Designing a minibinder against a 3CxxC-type domain

The target is a 3CxxC-type domain-containing protein from Archelosauria, possibly just one domain of it.

Target sequence: EMQTLTMDSWREMFYEKIDEVKPQDKWDLTMHQDLDYNVLEPGWVQSVQEHAFASFQCSRCHHSWSSAQVVVLFHMYLDPHRRKSRVKMRVFRQECYECSEGNLEKPHFQEESVRRILAHLVNSIREKCYGEFVDHSQLAEVTVSGWPHGPHRSDHCEACRLGI

The starting binder has 78 residues: QYFFHGKLVLRLDVFQEMLAFMRNLLKNGIANEDDVEMWKYILKQIGKAKKLSKEQKELFKEMKKAYKEMVKQVKAKQ

A model of the two together, with the target as the first chain:
């Protein structure tokens, strides 16, 4: 069965990671499923994780599928007074390909995936909020092409609809 | 059906995540034909990478083993 982590688990892991690098600052993480990739408030910065791994199960027909292209969007604000810095998070959903007009389903992440997403987020906070250098230079890369997306319209994949 | 597109950065933690994900599918017996096709393609692309570290090569070997077991499980369900 797929294991679902709670928002409290995401918060706890985030607090552990951000406290390691910025122990003197107060950071919070909250879910905001209406975050818009194209709208950024003054003073905020944005980070996108585009290749997360997660599992889904259709609530209508119970078909399960995996995806290596799950998107998580973060908006981050370093409080200039250092009292309450904030991260807002959105997790993008997908529709079952087997159902016509199925529900948008939430991804189910395993702990290892959440830890990688949050490590990337913390590095983005260091770079974009604090102006720190984070070394990316020695990582091997490969080009990955998936299967052609079938006749799905953009409104069947939240991230695809937004061009992300 | 969703597809994987773009550049995949092959950090050690990404290898660990991929292997853990595959093993979870095997443990729960929930892999399907789409999973087999996705992982076949991903492993093929990793095989084209240059200068993998010793640790990355060991994890890649474990991923290939997990893939073979995944194929067996999916085939047994047919």
């Amino acid at each position: 069965e797929m294991q679902t982590l709670t928002m409290d688990s995401w918060r706890e892991m985030f607090y552990e990671k951000i406290d390691e690098v910025k122990p003197q600052d107060k950071w919070d993480l909250t879910m905001h499923q209406d975050l818009d990739y194209n709208v950024l408030e003054p003073g905020w910065v944005q980070s996108v994780q585009e290749h997360a791994f997660a599992s889904f199960q259709c609530s209508r027909c119970h078909h399960s599928w995996s995806s290596a292209q799950v998107v998580v969007l973060f908006h981050m604000y370093l409080d200039p007074h250092r009292r309450k810095s904030r991260v807002k998070m959105r997790v993008f959903r997908q529709e079952c390909y087997e159902c016509s007009e199925g529900n948008l389903e939430k991804p189910h992440f395993q702990e290892e995936s959440v830890r990688r997403i949050l490590a990337h987020l913390v590095n983005s906070i260091r770079e974009k909020c604090y102006g720190e250098f984070v070394d990316h230079s020695q990582l091997a890369e490969v080009t990955v092409s998936g299967w052609p997306h079938g006749p799905h319209r953009s409104d069947h994949c939240e991230a695809c609809r937004l061009g992300i | 059906q969703y597809f994987f597109h773009g550049k995949l950065v092959l950090r050690l933690d990404v290898f660990q995540e991929m292997l853990a994900f595959m093993r979870n599918l095997l443990k729960n017996g929930i892999a399907n034909e789409d999973d087999v096709e996705m992982w076949k393609y991903i492993l093929k692309q990793i095989g084209k990478a240059k200068k993998l570290s010793k640790e990355q090569k060991e994890l890649f070997k474990e991923m290939k083993k997990a893939y073979k077991e995944m194929v067996k499980q999916v085939k047994a369900k047919q």

The site combines an exposed strand edge around the target's Val142, a patch around Phe53, and a helix bearing Ser113 and Arg116. The binder meets it with a short strand, the adjoining loops and two helices. All structures and binding effects here are computed, not measured. Each design is compared with its parent, the best design so far.

Design 1. F21L changes a residue in the binder's first helix that lies against the target's Phe53, Ala54, Ser66 and Gln110. The predicted verdict is an equivalent binder. Leucine keeps only Phe53 and Gln110, while the binder's Asn24 gains a hydrogen bond to Gln110, perhaps offsetting the loss. The parent stays.

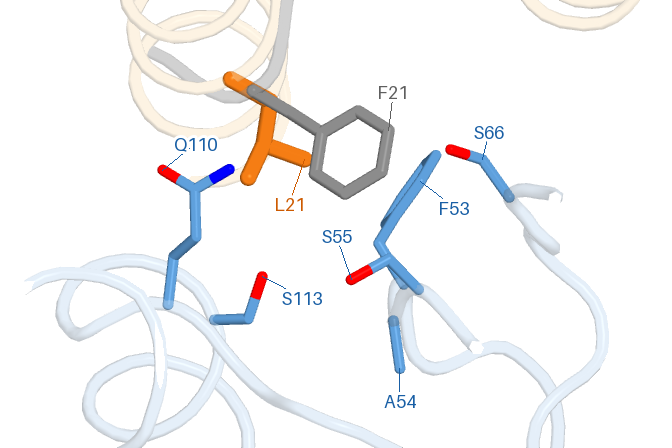
F21L near the target's Phe53, Ser66 and Gln110, with the old side chain gray, the new one orange and target residues blue. The close-ups each come from a single predicted structure, whose polar contacts are dashed; the text follows the consensus of the predictions, so the two can differ.

Design 2. Y2G removes a loop side chain that rests on the target's His149. Against the parent, the variant ranks about equally for predicted binding. Glycine makes no lasting contact, so the tyrosine's packing seems dispensable. The change is not kept.

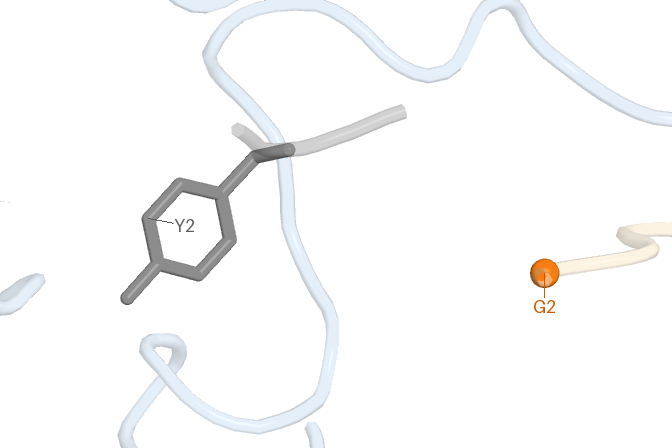
Y2G, with the old binder overlaid on the new pose and no target residue near enough to draw.

Design 3. L8G, E17H and M38I come together. In the binder, Leu8 pairs its backbone with the target's Val142 and touches Val144, while Met38 meets Ser67. The binder's Glu17 contacts Phe53, hydrogen-bonds to Ser113 and forms a salt bridge with Arg116. The combination is predicted to reduce affinity sharply. No reliable binding arrangement emerges. A floppier strand or the lost charge could be responsible, but the changes cannot be separated, and all are dropped.

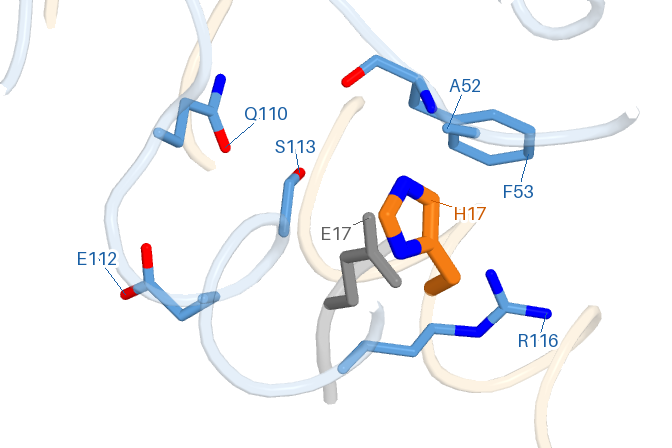
E17H near the target's Phe53, Ser113 and Arg116.

Design 4. V14L lengthens a first-helix side chain that touches the target's Arg116. With this change, predicted binding improves. Leucine keeps that contact, while the binder's Glu17 now reaches Glu112 and its Ile42 reaches Phe53. Leucine probably fills the space better, and it also suits a helix better than valine. This becomes the parent.

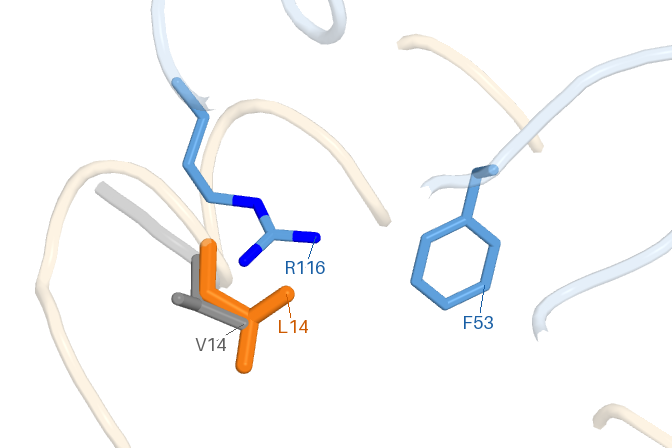
V14L beside the target's Phe53 and Arg116.

Design 5. F21Q puts an amide in place of the ring that contacts the target's Phe53, Ala54, Ser66 and Gln110. The computed verdict is an impaired binder. Glutamine still touches Phe53 and hydrogen-bonds to Ser113, but that bond apparently does not repay the cost of placing a polar group on a hydrophobic patch. Phenylalanine stays.

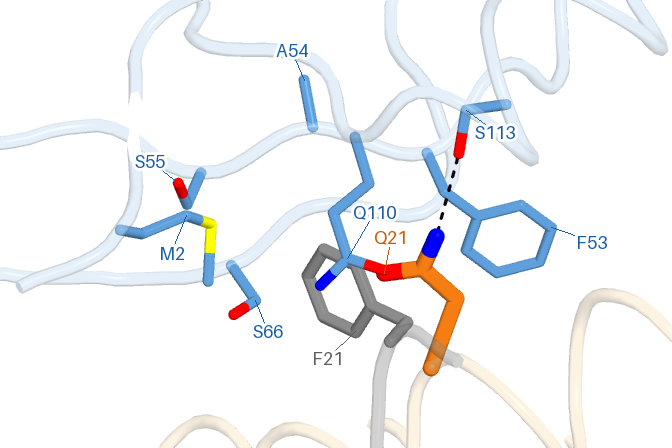
F21Q among the target's Phe53, Ser66, Gln110 and Ser113.

Design 6. E17I alone replaces the glutamate that bonds with the target's Gln110, Ser113 and Arg116 and lies against Phe53 and Glu112. The variant ranks far below the parent for predicted binding. The complex can no longer be modelled with confidence. Isoleucine offers neither charge nor side-chain hydrogen bonds, which suggests that the carboxylate anchors this helix. The change is discarded.

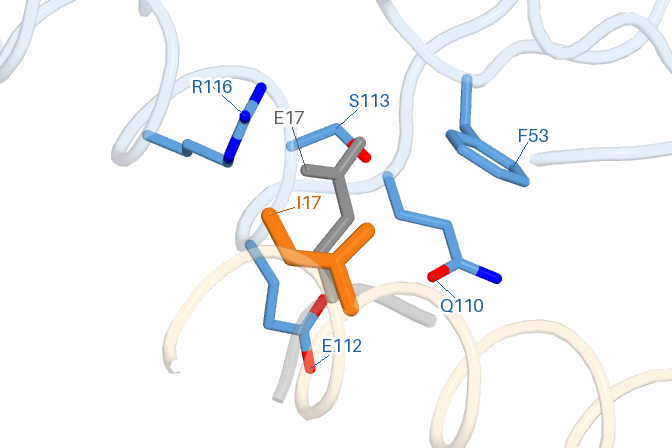
E17I facing the target's Glu112, Ser113 and Arg116.

Design 7. F4Y, G6H and D34Q alter two loop positions and the second helix. The binder's Phe4 touches the target's Gln69 and Val144, its Gly6 pairs with the Val144 backbone, and its Asp34 hydrogen-bonds to Tyr97. Together the changes are predicted to enhance affinity. Tyr4 only grazes the target, His6 keeps the backbone bond and adds packing against His51, and Gln34 bonds to the Ser66 backbone and meets Pro151. The new contacts at 6 and 34 may explain the gain, though no single change can be credited. All three are carried forward.

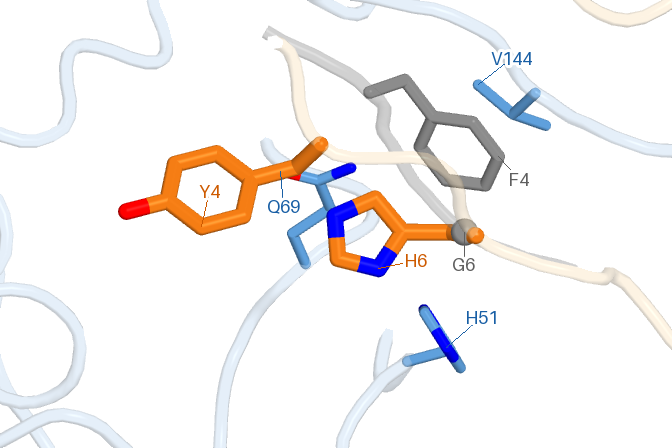
F4Y and G6H near the target's His51, Gln69 and Val144, with the old binder overlaid on the new pose.

Design 8. K7H, E17F and E37N replace three charged binder residues. Lys7 forms a salt bridge with the target's Glu141, Glu17 holds Ser113 and Arg116, and Glu37 brushes His149. Predicted binding declines steeply. No dependable placement is found. Losing Glu17 may be enough, as design 6 suggests, but the other changes could contribute. None is kept.

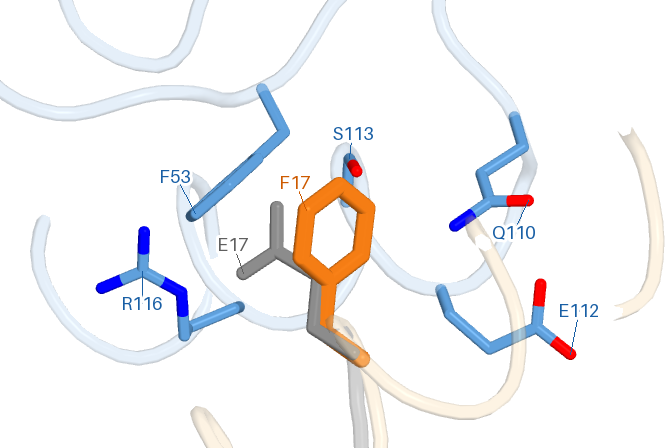
E17F near the target's Ser113 and Arg116, with the variant overlaid on the earlier design's pose.

Design 9. R11D, E17G and I46V are combined. The binder's Arg11 hydrogen-bonds to the target's His120 and touches Leu139, its Glu17 bonds to Ser113 and Arg116, and its Ile46 skims Val142. The predicted verdict is a severely impaired binder. Its position on the target is uncertain. Glycine removes the carboxylate and may loosen the helix, although blame cannot be assigned within the trio. The parent stands.

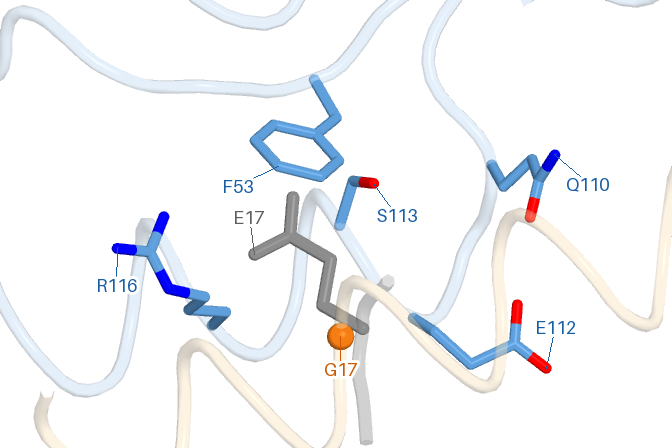
E17G beside the target's Phe53, Ser113 and Arg116.

Design 10. L25Q changes a first-helix leucine that only just reaches the target's Ser66. The variant ranks below the parent for predicted binding. Glutamine gains a hydrogen bond to Ser66, so the contacts do not explain the decline. Leucine may support the binder's own hydrophobic packing, and it is retained.

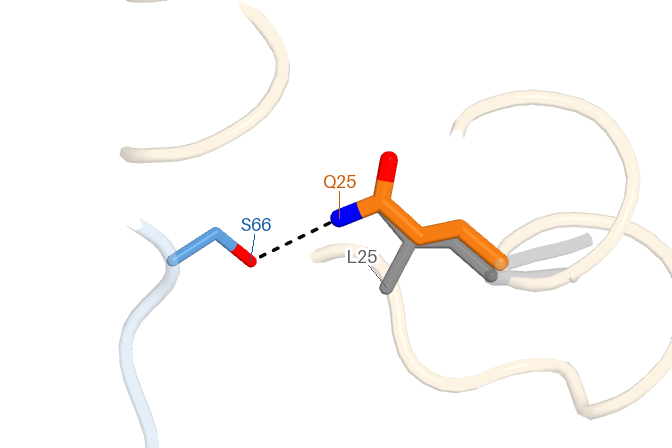
L25Q next to the target's Ser66.

Design 11. L10F enlarges a loop residue that bonds to the backbone of the target's Ala140 and nestles against Ala140 and Val142. The change is predicted to reduce affinity. The backbone bond survives, but packing against Ala140 disappears, as does the backbone bond from the binder's Glu17 to Gln110. The rigid ring probably fits this spot poorly, and the change is dropped.

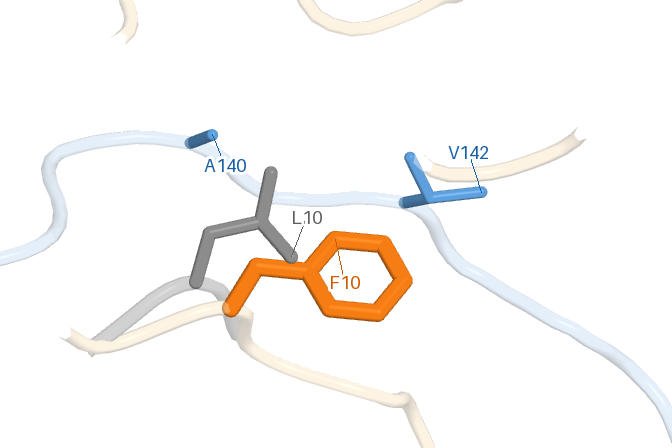
L10F against the target's Ala140 and Val142.

Design 12. L25D places a charge at the leucine that lightly touches the target's Ser66. Predicted binding declines drastically. No credible complex is obtained. Taken with design 10, this suggests a partly buried position where polarity is costly and negative charge more so. The parent is unchanged.

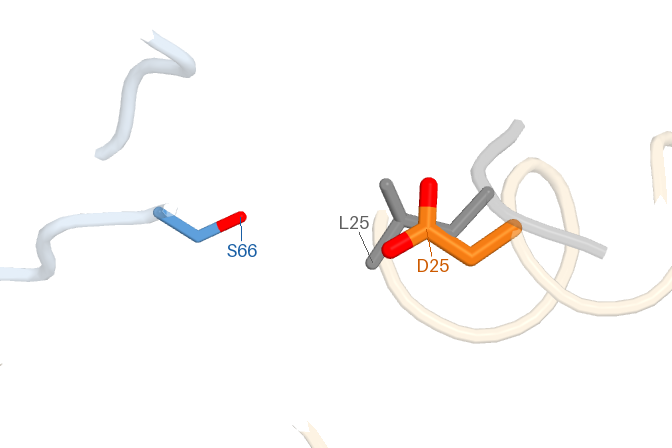
L25D next to the target's Ser66.

Design 13. F21L returns on the current parent, where phenylalanine still contacts the target's Phe53, Ala54, Ser66 and Gln110. The computed verdict is a greatly improved binder. Leucine keeps Phe53 and Gln110, and the binder shifts position. Its Asn24 now bonds to and packs against Gln110, and its His5 backbone bonds to His51, while His6 loses its packing there. Since F21L was neutral in design 1, the benefit seems to depend on changes adopted since, perhaps because they let the smaller side chain settle closer. This is the new parent.

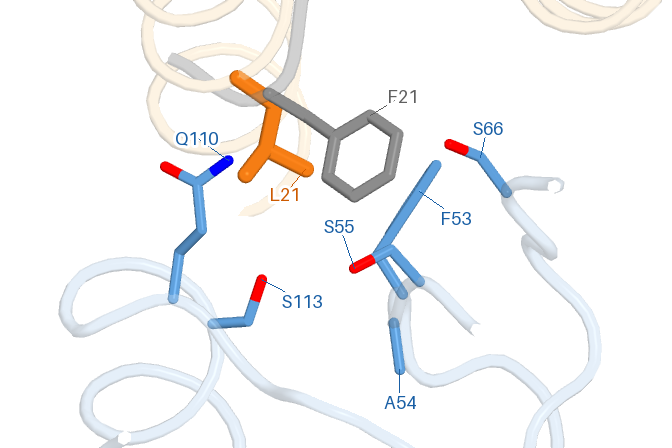
F21L among the target's Phe53, Ala54, Ser66 and Gln110.

Design 14. I30T changes a binder loop residue with no persistent target contact. The variant ranks above the parent for predicted binding. Threonine merely grazes the target's Glu1, too little to explain the gain, though a polar side chain may suit this loop better. The change is kept.

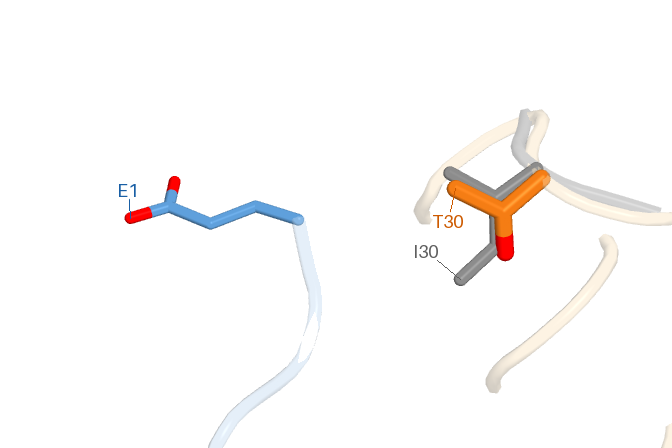
I30T near the target's Glu1.

Design 15. K7F, L14K and E37V come together. The binder's Lys7 lightly touches the target's His51 and strand edge, its Leu14 lies against Phe53 and Arg116, and its Glu37 skims Gly150. The combination is predicted to reduce affinity greatly. Phe7 only brushes His51, and Val37 makes no lasting contact. Lys14 keeps the packing and bonds to the His51 backbone, but brings a positive charge close to Arg116. Repulsion is a plausible cause, though not an isolated one. All three are dropped.

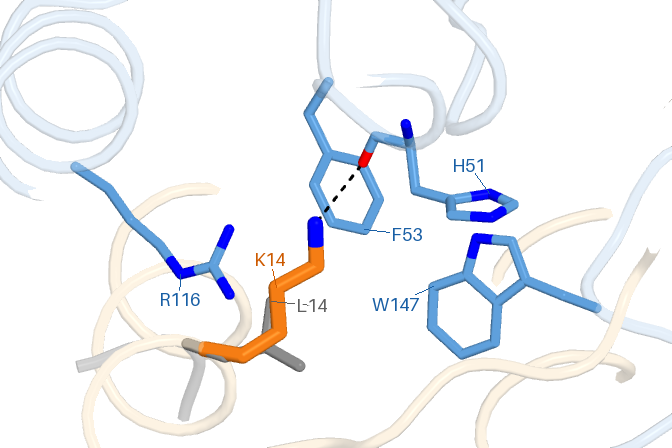
L14K among the target's His51, Phe53 and Arg116.

The best overall is design 14, which carries F4Y, G6H, V14L, F21L, I30T and D34Q. Its interface is modelled with confidence, and it is predicted to bind far better than the starting binder.

Final sequence: QYFYHHKLVLRLDLFQEMLALMRNLLKNGTANEQDVEMWKYILKQIGKAKKLSKEQKELFKEMKKAYKEMVKQVKAKQ

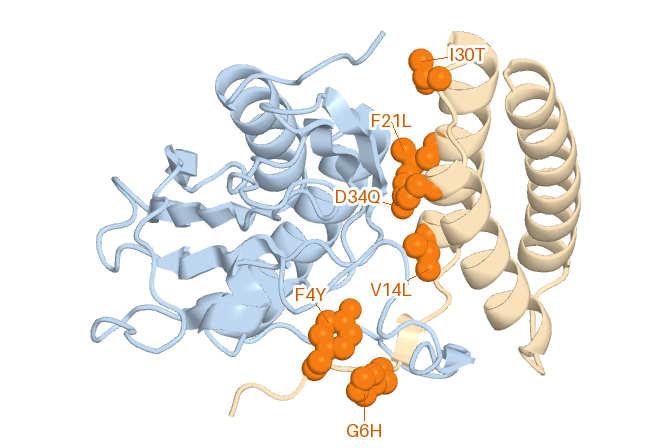
The final complex, with the target pale blue, the binder pale orange and side chains that differ from the start as orange spheres.

The predictions favor a glutamate at binder position 17, facing the target's Ser113 and Arg116. Around the target's Phe53 they favor hydrophobic side chains: leucine at 14 and, in the later background, at 21, alongside the binder's Met18, Trp39 and Ile42. Binder positions 6, 8 and 10 pair their backbones with the target's Val144, Val142 and Ala140, and leucine is preferred to phenylalanine at 10. At the rim, the favored design uses polar groups, with Asn24 meeting the target's Gln110, Gln34 and Asp35 meeting Ser66, and threonine at loop position 30.

The predictions argue against replacing Glu17, against glutamine at 21, against polar or acidic residues at 25, and, less certainly, against positive charge at 14. An added hydrogen bond does not guarantee better predicted binding, and a change that is neutral in one parent can be worth retesting in another.